The target is a DNA primase from Roseobacteraceae, or possibly one domain of it. The site was a mostly helical surface that mixed nonpolar side chains with a few acidic ones.

Target sequence: MRYLIVTCLALLPGATLAANPDCEVMGGIVDKIVAERVEGTEMMAAMETVAADYTGDQERFVGTIPHLTDWVYNGLPEEHLTAEAGQAFATQCAAQ

Starting antibody Fv: VH: QVQLQQSGPRLVRPSQTLSLTCAISGDSIISDRAAWSWIRQSPSRGLEWLGRTYYFRRWVNEYAVSVKSRITVNPDTSRNQFTLQLNSVTPEDTALYYCARLPDFYTEKDDFYWGQGTLVTVSS VL: QSALTQPASVSGSPGQSITISCTGTSSDGEGYVGVTWYQQHPDKAPKVLLYYDNKRPSGVSSRFSGSKSGNTASLTISGLQAEDQADYHCSSDVLFVGVVFGGGTKLTVL

The two are predicted to dock like this:
């Protein structure tokens, strides 16, 4: 819960905190990155791998991926590297 | 050996645009795992990060909330440089301006650099 | 905008160790991803001493060390020398905010 970042929607044009389907997408990004970190993937390789999934209408999320990757690799304590991390992020993101 | 060389005017009138250039030698601006930042320093506000540019699948620009309505940072790969444009300046924009490669989320190696600094005065 | 809090000044005698703190101001302090420490002598650009809390670039003396506990990072300077007299700044790259600097600490070597 305490890993919420104050302005997580500031990087996404047109998003509002009240509507937050974007927060759900970013929660999914966090889950993919957590899976990469748990498998021991090098951080730059993880962000490239995850970014490959965000094409077409979802390409607007690509700019968030290096930030979320750095946060998962260098900001999250090991005890928070769980399957719940993306949901926890999405919930905190939506409460902004 | 990487060096950041700054250029640009030192006196700017209020309401005009402040423009500075940072030329990079010894490395490429598009080289992997580097972000290129502008920072300013004043006695009243200390160090302030203004923005950065980096290449991840495309050029990404990021700006401090305090200036994001007025700032543009542009990479130029053909000239191996990046620029700062700050619109509608006031005397509160008077500061010592630096370009830098900082330890940040995107810079992997321990090779960090600062330009020599440019003191910009905004005055009538 | 998040802020990092540093003491305004610290002093010590040659040969002593001193510690400079850098504390986040968010309610939990957990929004920071690694802290960078800079040394700045008068009329010079800042120089990186440590990054990601405790990593030391090539050419930086091992007298500079770093640690983090909760929302507070610490820079320790051991074996103080006269040339250590400078301003010290902390910063962090805060998710979706950007780089935030502390207010700086003036170190006087007496």
């Amino acid at each position: 819960m305490r890993y919420l970042i104050v302005t997580c929607l500031a990087l996404l044009p047109g998003a509002t905190l009240a509507a937050n389907p974007d927060c759900e997408v970013m929660g999914g990004i966090v889950d993919k990155i957590v899976a990469e970190r748990v498998e021991g993937t090098e951080m730059m390789a993880a962000m490239e791998t995850v970014a490959a999934d965000y094409t077409g209408d979802q390409e607007r999320f690509v700019g968030t991926i290096p930030h979320l990757t750095d946060w998962v690799y260098n900001g999250l304590p090991e005890e928070h590297l769980t399957a719940e991390a993306g949901q926890a992020f999405a919930t905190q993101c939506a409460a902004q | 050996q990487v060096q950041l060389q700054q250029s640009g005017p030192r006196l700017v009138r209020p309401s005009q645009t402040l423009s500075l250039t940072c030329a990079i030698s010894g490395d490429s601006i598009i080289s992997d795992r580097a972000a290129w930042s502008w920072i300013r320093q004043s006695p009243s506000r200390g160090l302030e990060w203004l923005g950065r540019t980096y290449y991840f699948r495309r050029w990404v620009n990021e700006y401090a909330v305090s200036v994001k309505s007025r700032i543009t940072v542009n990479p130029d790969t053909s000239r191996n440089q990046f620029t700062l444009q700050l619109n509608s300046v006031t005397p509160e924009d008077t500061a010592l301006y630096y370009c830098a490669r900082l330890p940040d989320f995107y810079t992997e190696k321990d090779d960090f650099y600062w330009g020599q600094g440019t003191l910009v005065t905004v005055s009538s | 905008q998040s802020a990092l809090t540093q003491p305004a000044s610290v002093s010590g005698s040659p040969g002593q160790s001193i510690t400079i703190s850098c504390t986040g101001t968010s309610s939990d302090g957990e929004g920071y991803v690694g802290v960078t420490w800079y040394q700045q002598h008068p009329d010079k650009a800042p120089k990186v001493l440590l990054y990601y809390d405790n990593k030391r670039p090539s050419g930086v003396s091992s007298r500079f060390s770093g640690s983090k506990s909760g929302n507070t990072a610490s820079l320790t300077i051991s074996g103080l020398q006269a040339e250590d007299q400078a301003d010290y700044h902390c910063s962090s790259d805060v998710l979706f905010v950007g780089v935030v600097f502390g207010g700086g600490t003036k170190l006087t070597v007496l």

All structures and outcomes here were computed, and none was measured. Binder residues are marked HC (heavy chain) or LC (light chain), and unmarked residues belong to the target. Numbering is sequential along each chain and follows no antibody scheme.

In the starting model, the HC loops lay over Met44, Met47, Glu48, Val62 and Pro66, the LC loops covered Leu68, Trp71 and Asn74, and both chains met His67 and Asp70. Each variant was made from and compared with the best design so far, called the reference.

## Variant 1: HC R33W + R57F

HC Arg33 in CDR-H1 rested on Met44, while HC Arg57 in CDR-H2 formed a salt bridge with Glu48 and lay against Ala51 and Val62. The predicted effect of R33W + R57F on binding was a probable impairment.

HC Trp33 still met Met44 and HC Phe57 kept Ala51 and Val62, but the salt bridge was gone, and HC Phe56 traded Glu48 for Ile65. The missing charge pair was a plausible cause, although the two changes were not separated.

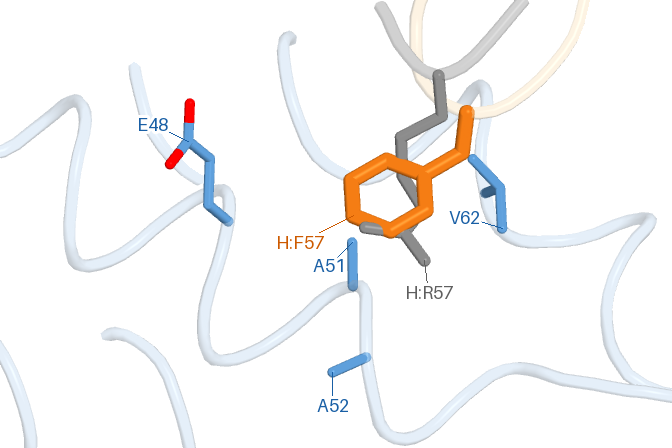
HC R57F is shown near Glu48, Ala51 and Val62, with the old side chain gray, the new one orange and target residues blue. Throughout, dashed lines are the polar contacts of just the one model drawn; some don't hold up in repeat predictions, and the text doesn't count them.

## Variant 2: HC R33H + F56T

HC Arg33 touched Met44, and the ring of HC Phe56 in CDR-H2 sat among Met47, Glu48, Ala51, Val62 and Pro66. With R33H + F56T, modelled association was strongly disfavored relative to the reference.

The binder could not be placed reliably, so no new contacts could be read. Removing the well-surrounded ring may have done the damage, but this pair alone could not show that.

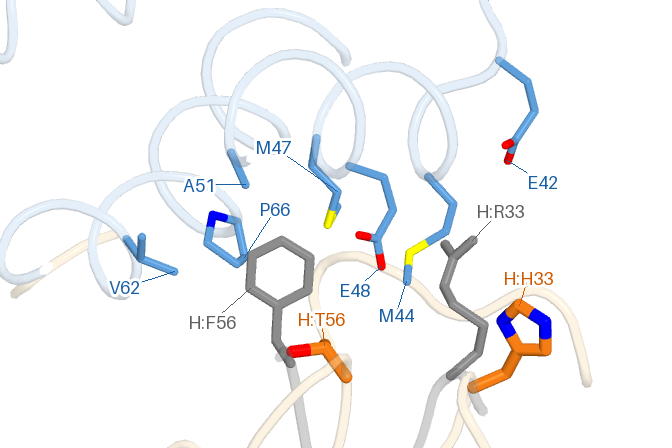
HC R33H + F56T is laid onto the reference pose beside Met44, Met47, Glu48, Val62 and Pro66.

## Variant 3: HC R57N

R57N put a short, neutral amide where HC Arg57 had reached Glu48, Ala51 and Val62. Against the reference, this variant lost on predicted affinity.

HC Asn57 touched only Val62. The binder shifted, and HC Phe56 picked up Ile65, but LC Val33 left Trp71 and LC Tyr52 lost its hydrogen bond to Asp70. Polarity apparently could not stand in for arginine's charge and length.

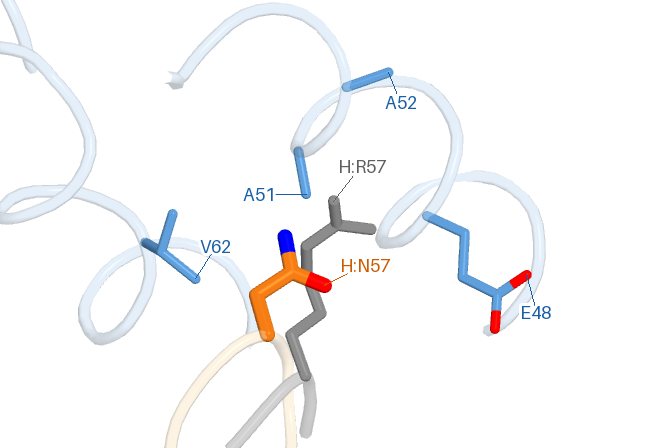
HC R57N is shown with Glu48, Ala51 and Val62.

## Variant 4: HC F56S

F56S alone replaced the ring lying between Met47, Glu48, Ala51, Val62 and Pro66 with a small polar group. Its computed effect was to reduce binding greatly.

Again no dependable arrangement of the complex emerged. Serine can fill little of that mostly nonpolar patch, which suggested that HC Phe56 was an anchor and that its loss could also account for variant 2.

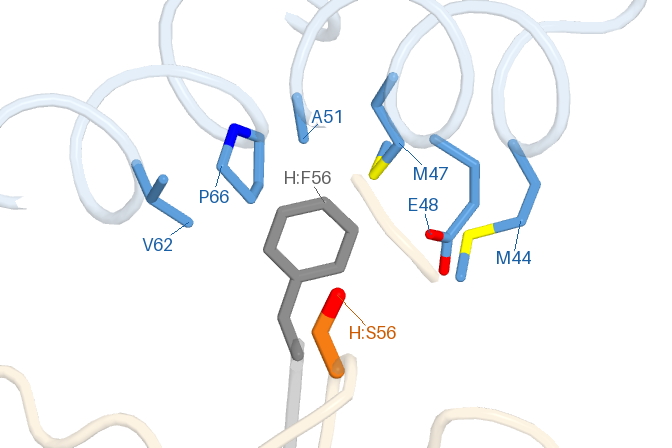
HC F56S is laid onto the reference pose among Met47, Glu48, Ala51, Val62 and Pro66.

## Variant 5: HC R57S

R57S shortened the side chain that paired with Glu48 and leaned on Ala51 and Val62. The predicted consequence for complex formation was a loss.

HC Ser57 only grazed Val62, and HC Phe56 also came away from Glu48. Serine presumably offered neither the charge nor the reach needed to engage that carboxylate.

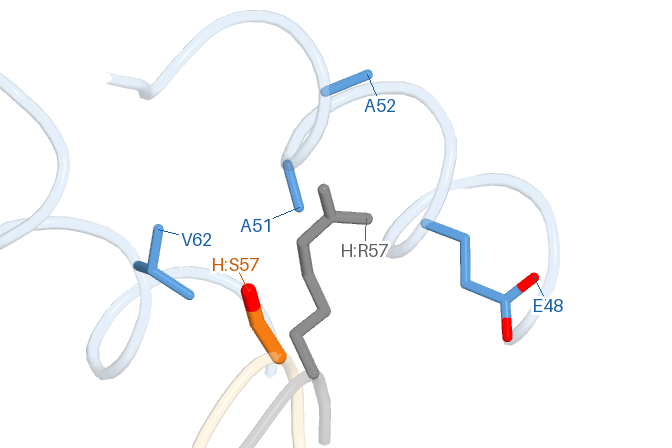
HC R57S is shown beside Glu48, Ala51 and Val62.

## Variant 6: HC R57G

R57G exchanged the same arginine, in contact with Glu48, Ala51 and Val62, for a residue with no side chain. The models indicated a probable impairment of binding.

HC Gly57 made no lasting contact. The binder moved, bringing HC Phe56 onto Ile65 while LC contacts with Trp71 and Asn74 fell away. The absent salt bridge was again the likely cause, perhaps compounded by a more flexible loop.

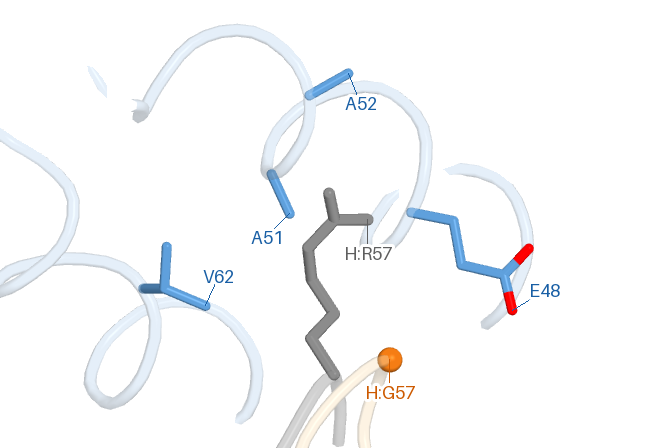
HC R57G is shown near Glu48, Ala51 and Val62.

## Variant 7: LC G31W

LC Gly31 in CDR-L1 had no consistent contact with the target. For the binder carrying G31W, predicted association was favored, and it became the reference.

LC Trp31 settled against Trp71, Phe89 and Gln92. In the adjusted pose, LC Tyr52 pressed on Asp70, while LC Phe96 gave up Leu11, Thr64 and Leu68. The broad indole probably buried aromatic surface that glycine had left uncovered.

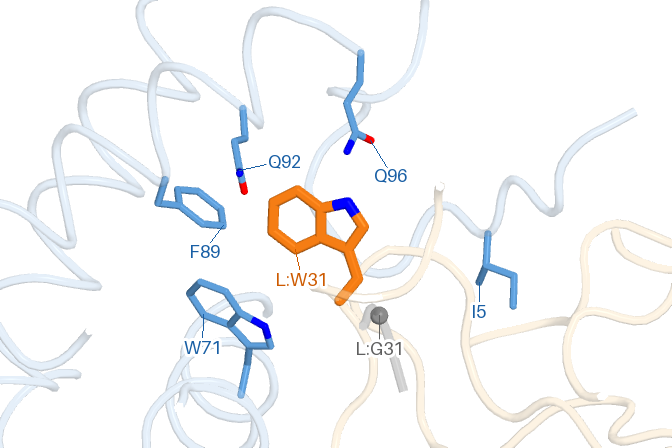
LC G31W is shown with Trp71, Phe89 and Gln92.

## Variant 8: LC E30Q

The neighboring LC Glu30 now lay against Gln92, and E30Q removed its charge while keeping its shape. The variant tied with the reference on predicted affinity and was not kept.

LC Gln30 made a hydrogen bond to Gln92 and a backbone hydrogen bond with Trp71, while HC Tyr106 lost Met47. New hydrogen bonds often just replace bonds to water, which may explain the tie.

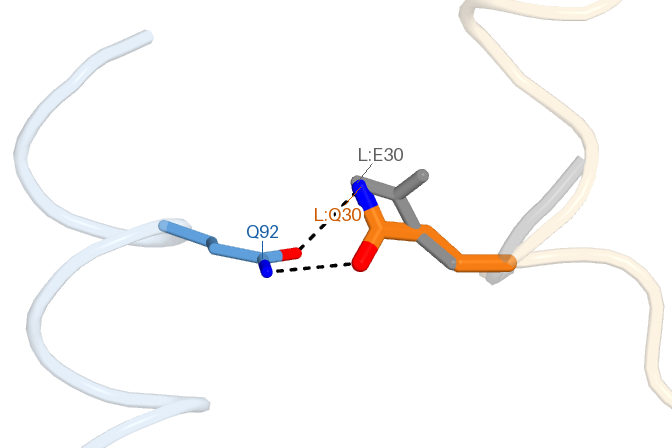
LC E30Q is shown next to Gln92.

## Variant 9: HC R33K

In this reference, HC Arg33 both touched Met44 and formed a salt bridge with Glu48. R33K did essentially nothing to computed binding, and arginine stayed.

HC Lys33 held no stable contact, the pose moved, and HC Tyr106 left Met47. This salt bridge therefore seemed much less important than the one from HC Arg57.

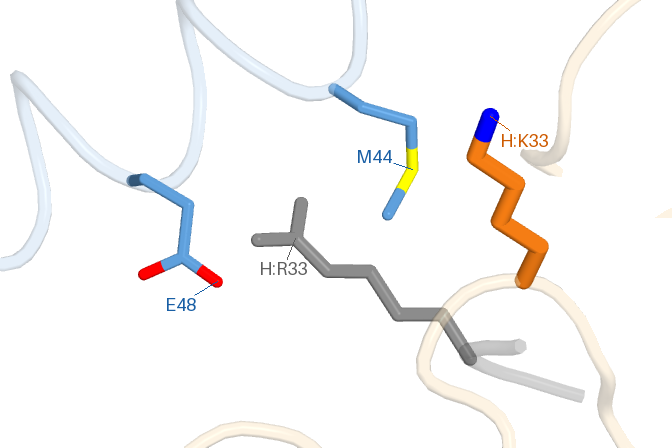
HC R33K is shown with Met44 and Glu48.

## Variant 10: HC E108W

HC Glu108 in CDR-H3 touched Met44 and sat near the like charge of Glu42. E108W made no appreciable difference to predicted complex formation and was not carried forward.

HC Trp108 lay on Met43. As the binder shifted, HC Tyr106 gained Pro66 and LC Phe96 gained Thr64 and His67, but HC Tyr54 lost its hydrogen bond to His67 and LC Val33 left Asp70 and Trp71. Those losses may have offset any relief from repulsion.

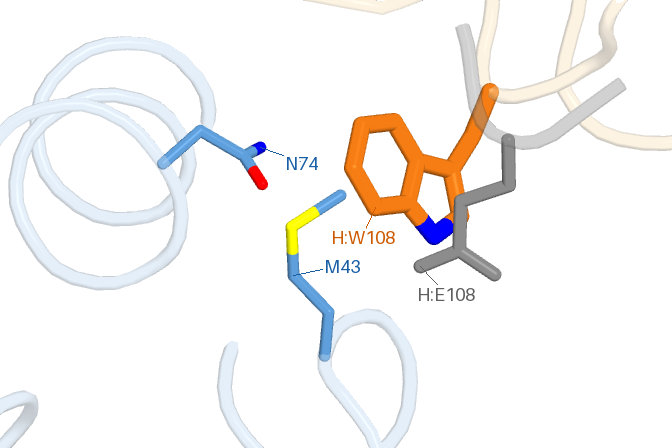
HC E108W is shown with Met43 and Asn74, with the old binder laid onto the new pose.

## Variant 11: HC R57Y

R57Y placed a hydroxyl-bearing ring where HC Arg57 met Glu48, Ala51 and Val62. The prediction was a probable impairment of binding.

HC Tyr57 kept Ala51 and Val62 in a shifted pose but could not form the salt bridge. Even moving LC Asp93 away from the like-charged Asp70 did not compensate. Since the packing survived, charge looked like the essential feature here.

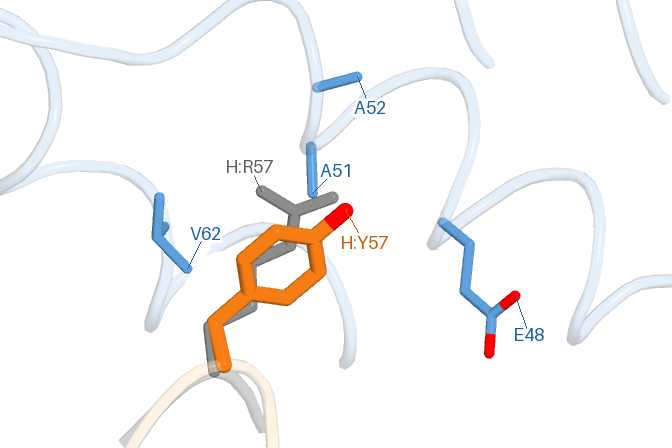
HC R57Y is shown beside Glu48, Ala51 and Val62.

## Variant 12: HC R52Q + LC G34S

HC Arg52 in CDR-H2 only brushed His67, as LC Gly34 in CDR-L1 did Asn74. With HC R52Q + LC G34S, modelled association was on par with the reference, and neither change was kept.

HC Gln52 remained at the edge of His67, and LC Ser34 found no regular partner. The pose shifted, with HC Tyr54 gaining a hydrogen bond to the Gly63 backbone and HC Tyr106 losing Met47. Both changed positions appeared peripheral.

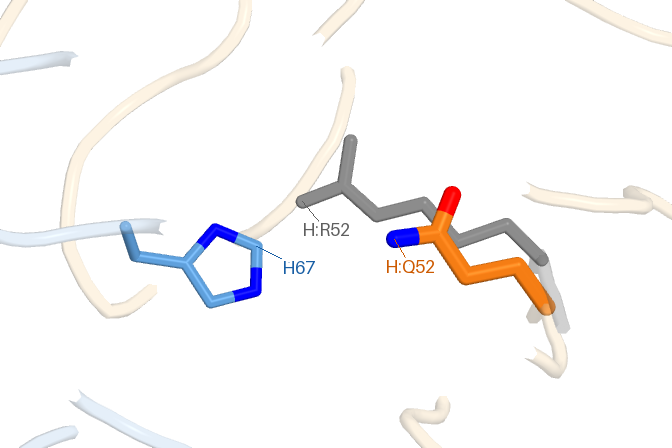
HC R52Q is shown near His67.

## Variant 13: HC V60Y

HC Val60 in CDR-H2 had no persistent contact with the target. The V60Y variant won on predicted affinity and became the reference.

HC Tyr60 lay on Gly63 and hydrogen-bonded to its backbone. The accompanying shift cost HC Arg33 its salt bridge with Glu48 and HC Glu62 its packing against His67. Glycine leaves a helix backbone exposed, and a flat ring probably covered surface that valine could not reach.

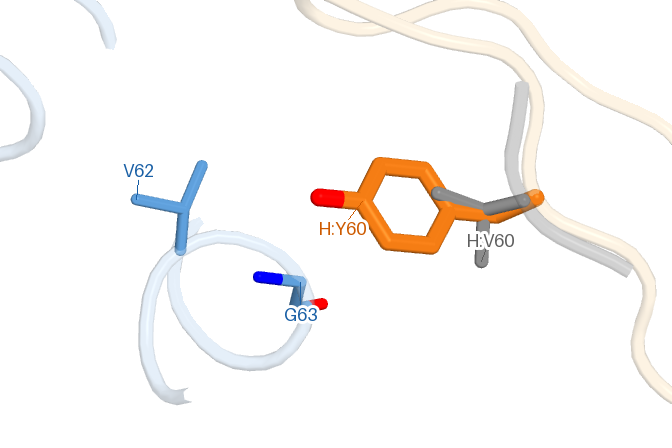
HC V60Y is shown with Val62 and Gly63.

## Variant 14: LC L95K

LC Leu95 in CDR-L3 was nestled against His67, Leu68 and Trp71. Relative to the reference, L95K reduced computed binding.

LC Lys95 did not stay in contact. As the binder moved, HC Tyr54 lost its hydrogen bond to His67, LC Trp31 left Gln92 and LC Phe96 left Met26, although HC Phe56 gained Ile65. Burying a charge in this largely nonpolar patch was likely too costly.

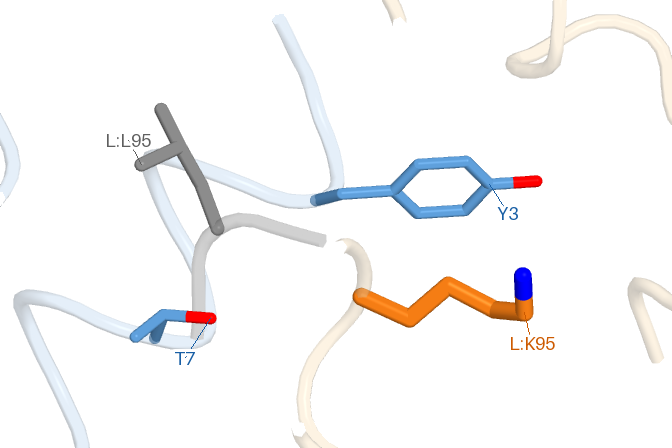
LC L95K is shown with Tyr3 and Thr7, with the old binder laid onto the new pose.

## Variant 15: HC Y60F

Y60F removed the hydroxyl from HC Tyr60, which covered Gly63 and bonded to its backbone. No real difference in complex formation was predicted, so tyrosine stayed.

HC Phe60 lay on Val62 and Gly63, suggesting that the ring mattered more than the hydroxyl. Compensation was also possible: HC Tyr54 now bonded to the Gly63 backbone and HC Arg58 formed a salt bridge with Glu59, though LC Tyr52 lost its hydrogen bond to Asn74.

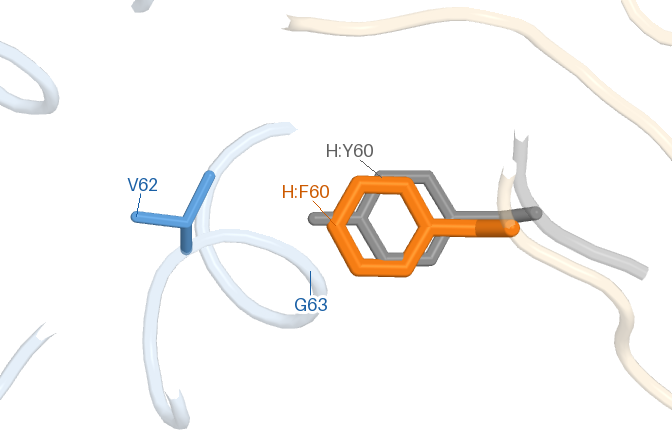
HC Y60F is shown beside Val62 and Gly63.

## Variant 16: LC G29L

LC Gly29 in CDR-L1 made only glancing contact with Gln92 and Gln96. For predicted binding, G29L was a probable wash, and glycine was retained.

LC Leu29 did not settle on the target, and the other contacts were unchanged. The added bulk apparently had nothing to cover.

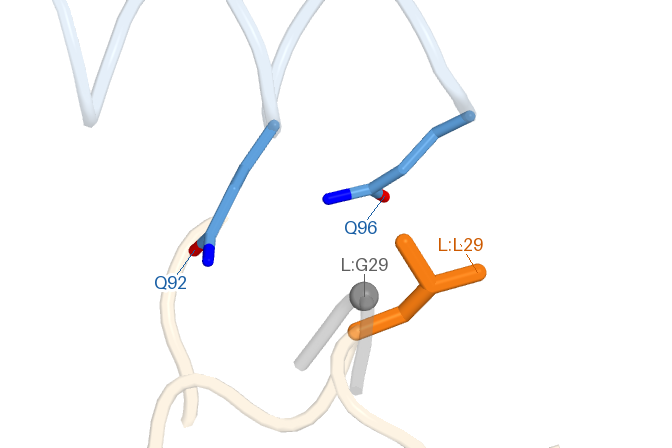
LC G29L is shown near Gln92 and Gln96.

## Variant 17: HC Y54F + Y106F

HC Tyr54 in CDR-H2 hydrogen-bonded to His67, and HC Tyr106 in CDR-H3 rested on Met44, Met47 and Pro66. With Y54F + Y106F, predicted association was favored over the reference, and both changes were kept.

HC Phe54 only skimmed Gly63, Pro66 and His67, while HC Phe106 kept the same neighbors as tyrosine. The contacts did not explain the gain. Burying fewer hydroxyls may have helped, but neither change was tried alone.

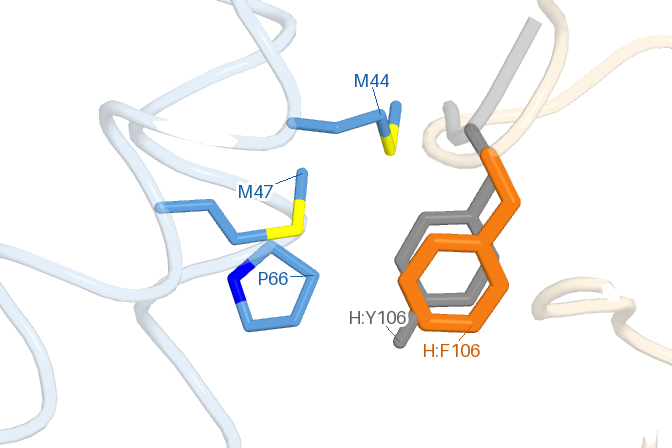
HC Y106F is shown with Met44, Met47 and Pro66.

## The final design

Variant 17 was the best overall, carrying LC G31W and HC Y54F + V60Y + Y106F. Its interface was modelled with confidence, and it was predicted to bind far better than the starting design.

Final sequence: VH: QVQLQQSGPRLVRPSQTLSLTCAISGDSIISDRAAWSWIRQSPSRGLEWLGRTFYFRRWYNEYAVSVKSRITVNPDTSRNQFTLQLNSVTPEDTALYYCARLPDFFTEKDDFYWGQGTLVTVSS VL: QSALTQPASVSGSPGQSITISCTGTSSDGEWYVGVTWYQQHPDKAPKVLLYYDNKRPSGVSSRFSGSKSGNTASLTISGLQAEDQADYHCSSDVLFVGVVFGGGTKLTVL

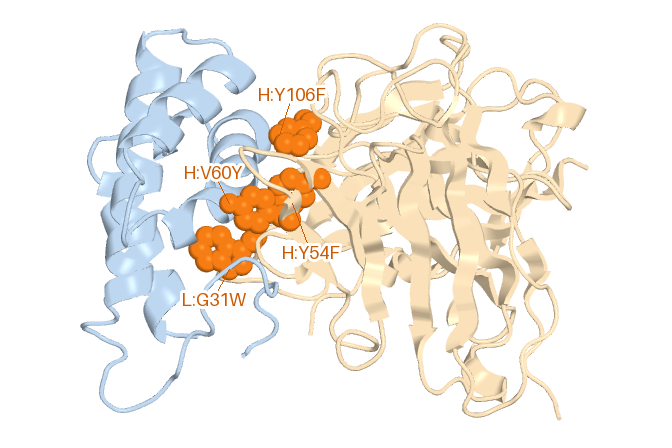
The whole final complex is shown with the target pale blue, the binder pale orange and side chains that differ from the start as orange spheres.

## What this target wants from a binder

The predictions favored a large nonpolar ring at HC 56, set among Met47, Ala51, Val62 and Pro66, with arginine beside it at HC 57 to pair with Glu48. On the LC side, they favored leucine at LC 95 against His67, Leu68 and Trp71, and tryptophan at LC 31 against Trp71, Phe89 and Gln92. Either tyrosine or phenylalanine served at HC 60 over Gly63, and phenylalanines at HC 54 and HC 106 were preferred to tyrosines when changed together.

The models argued against a small polar residue at HC 56, a neutral residue of any size tried at HC 57, and lysine at LC 95. The single changes tried at HC 33, HC 108, LC 29 and LC 30 were tolerated without benefit. Overall, the predictions favored preserving the CDR-H2 anchor and its salt bridge while adding rings where they could reach uncovered target surface.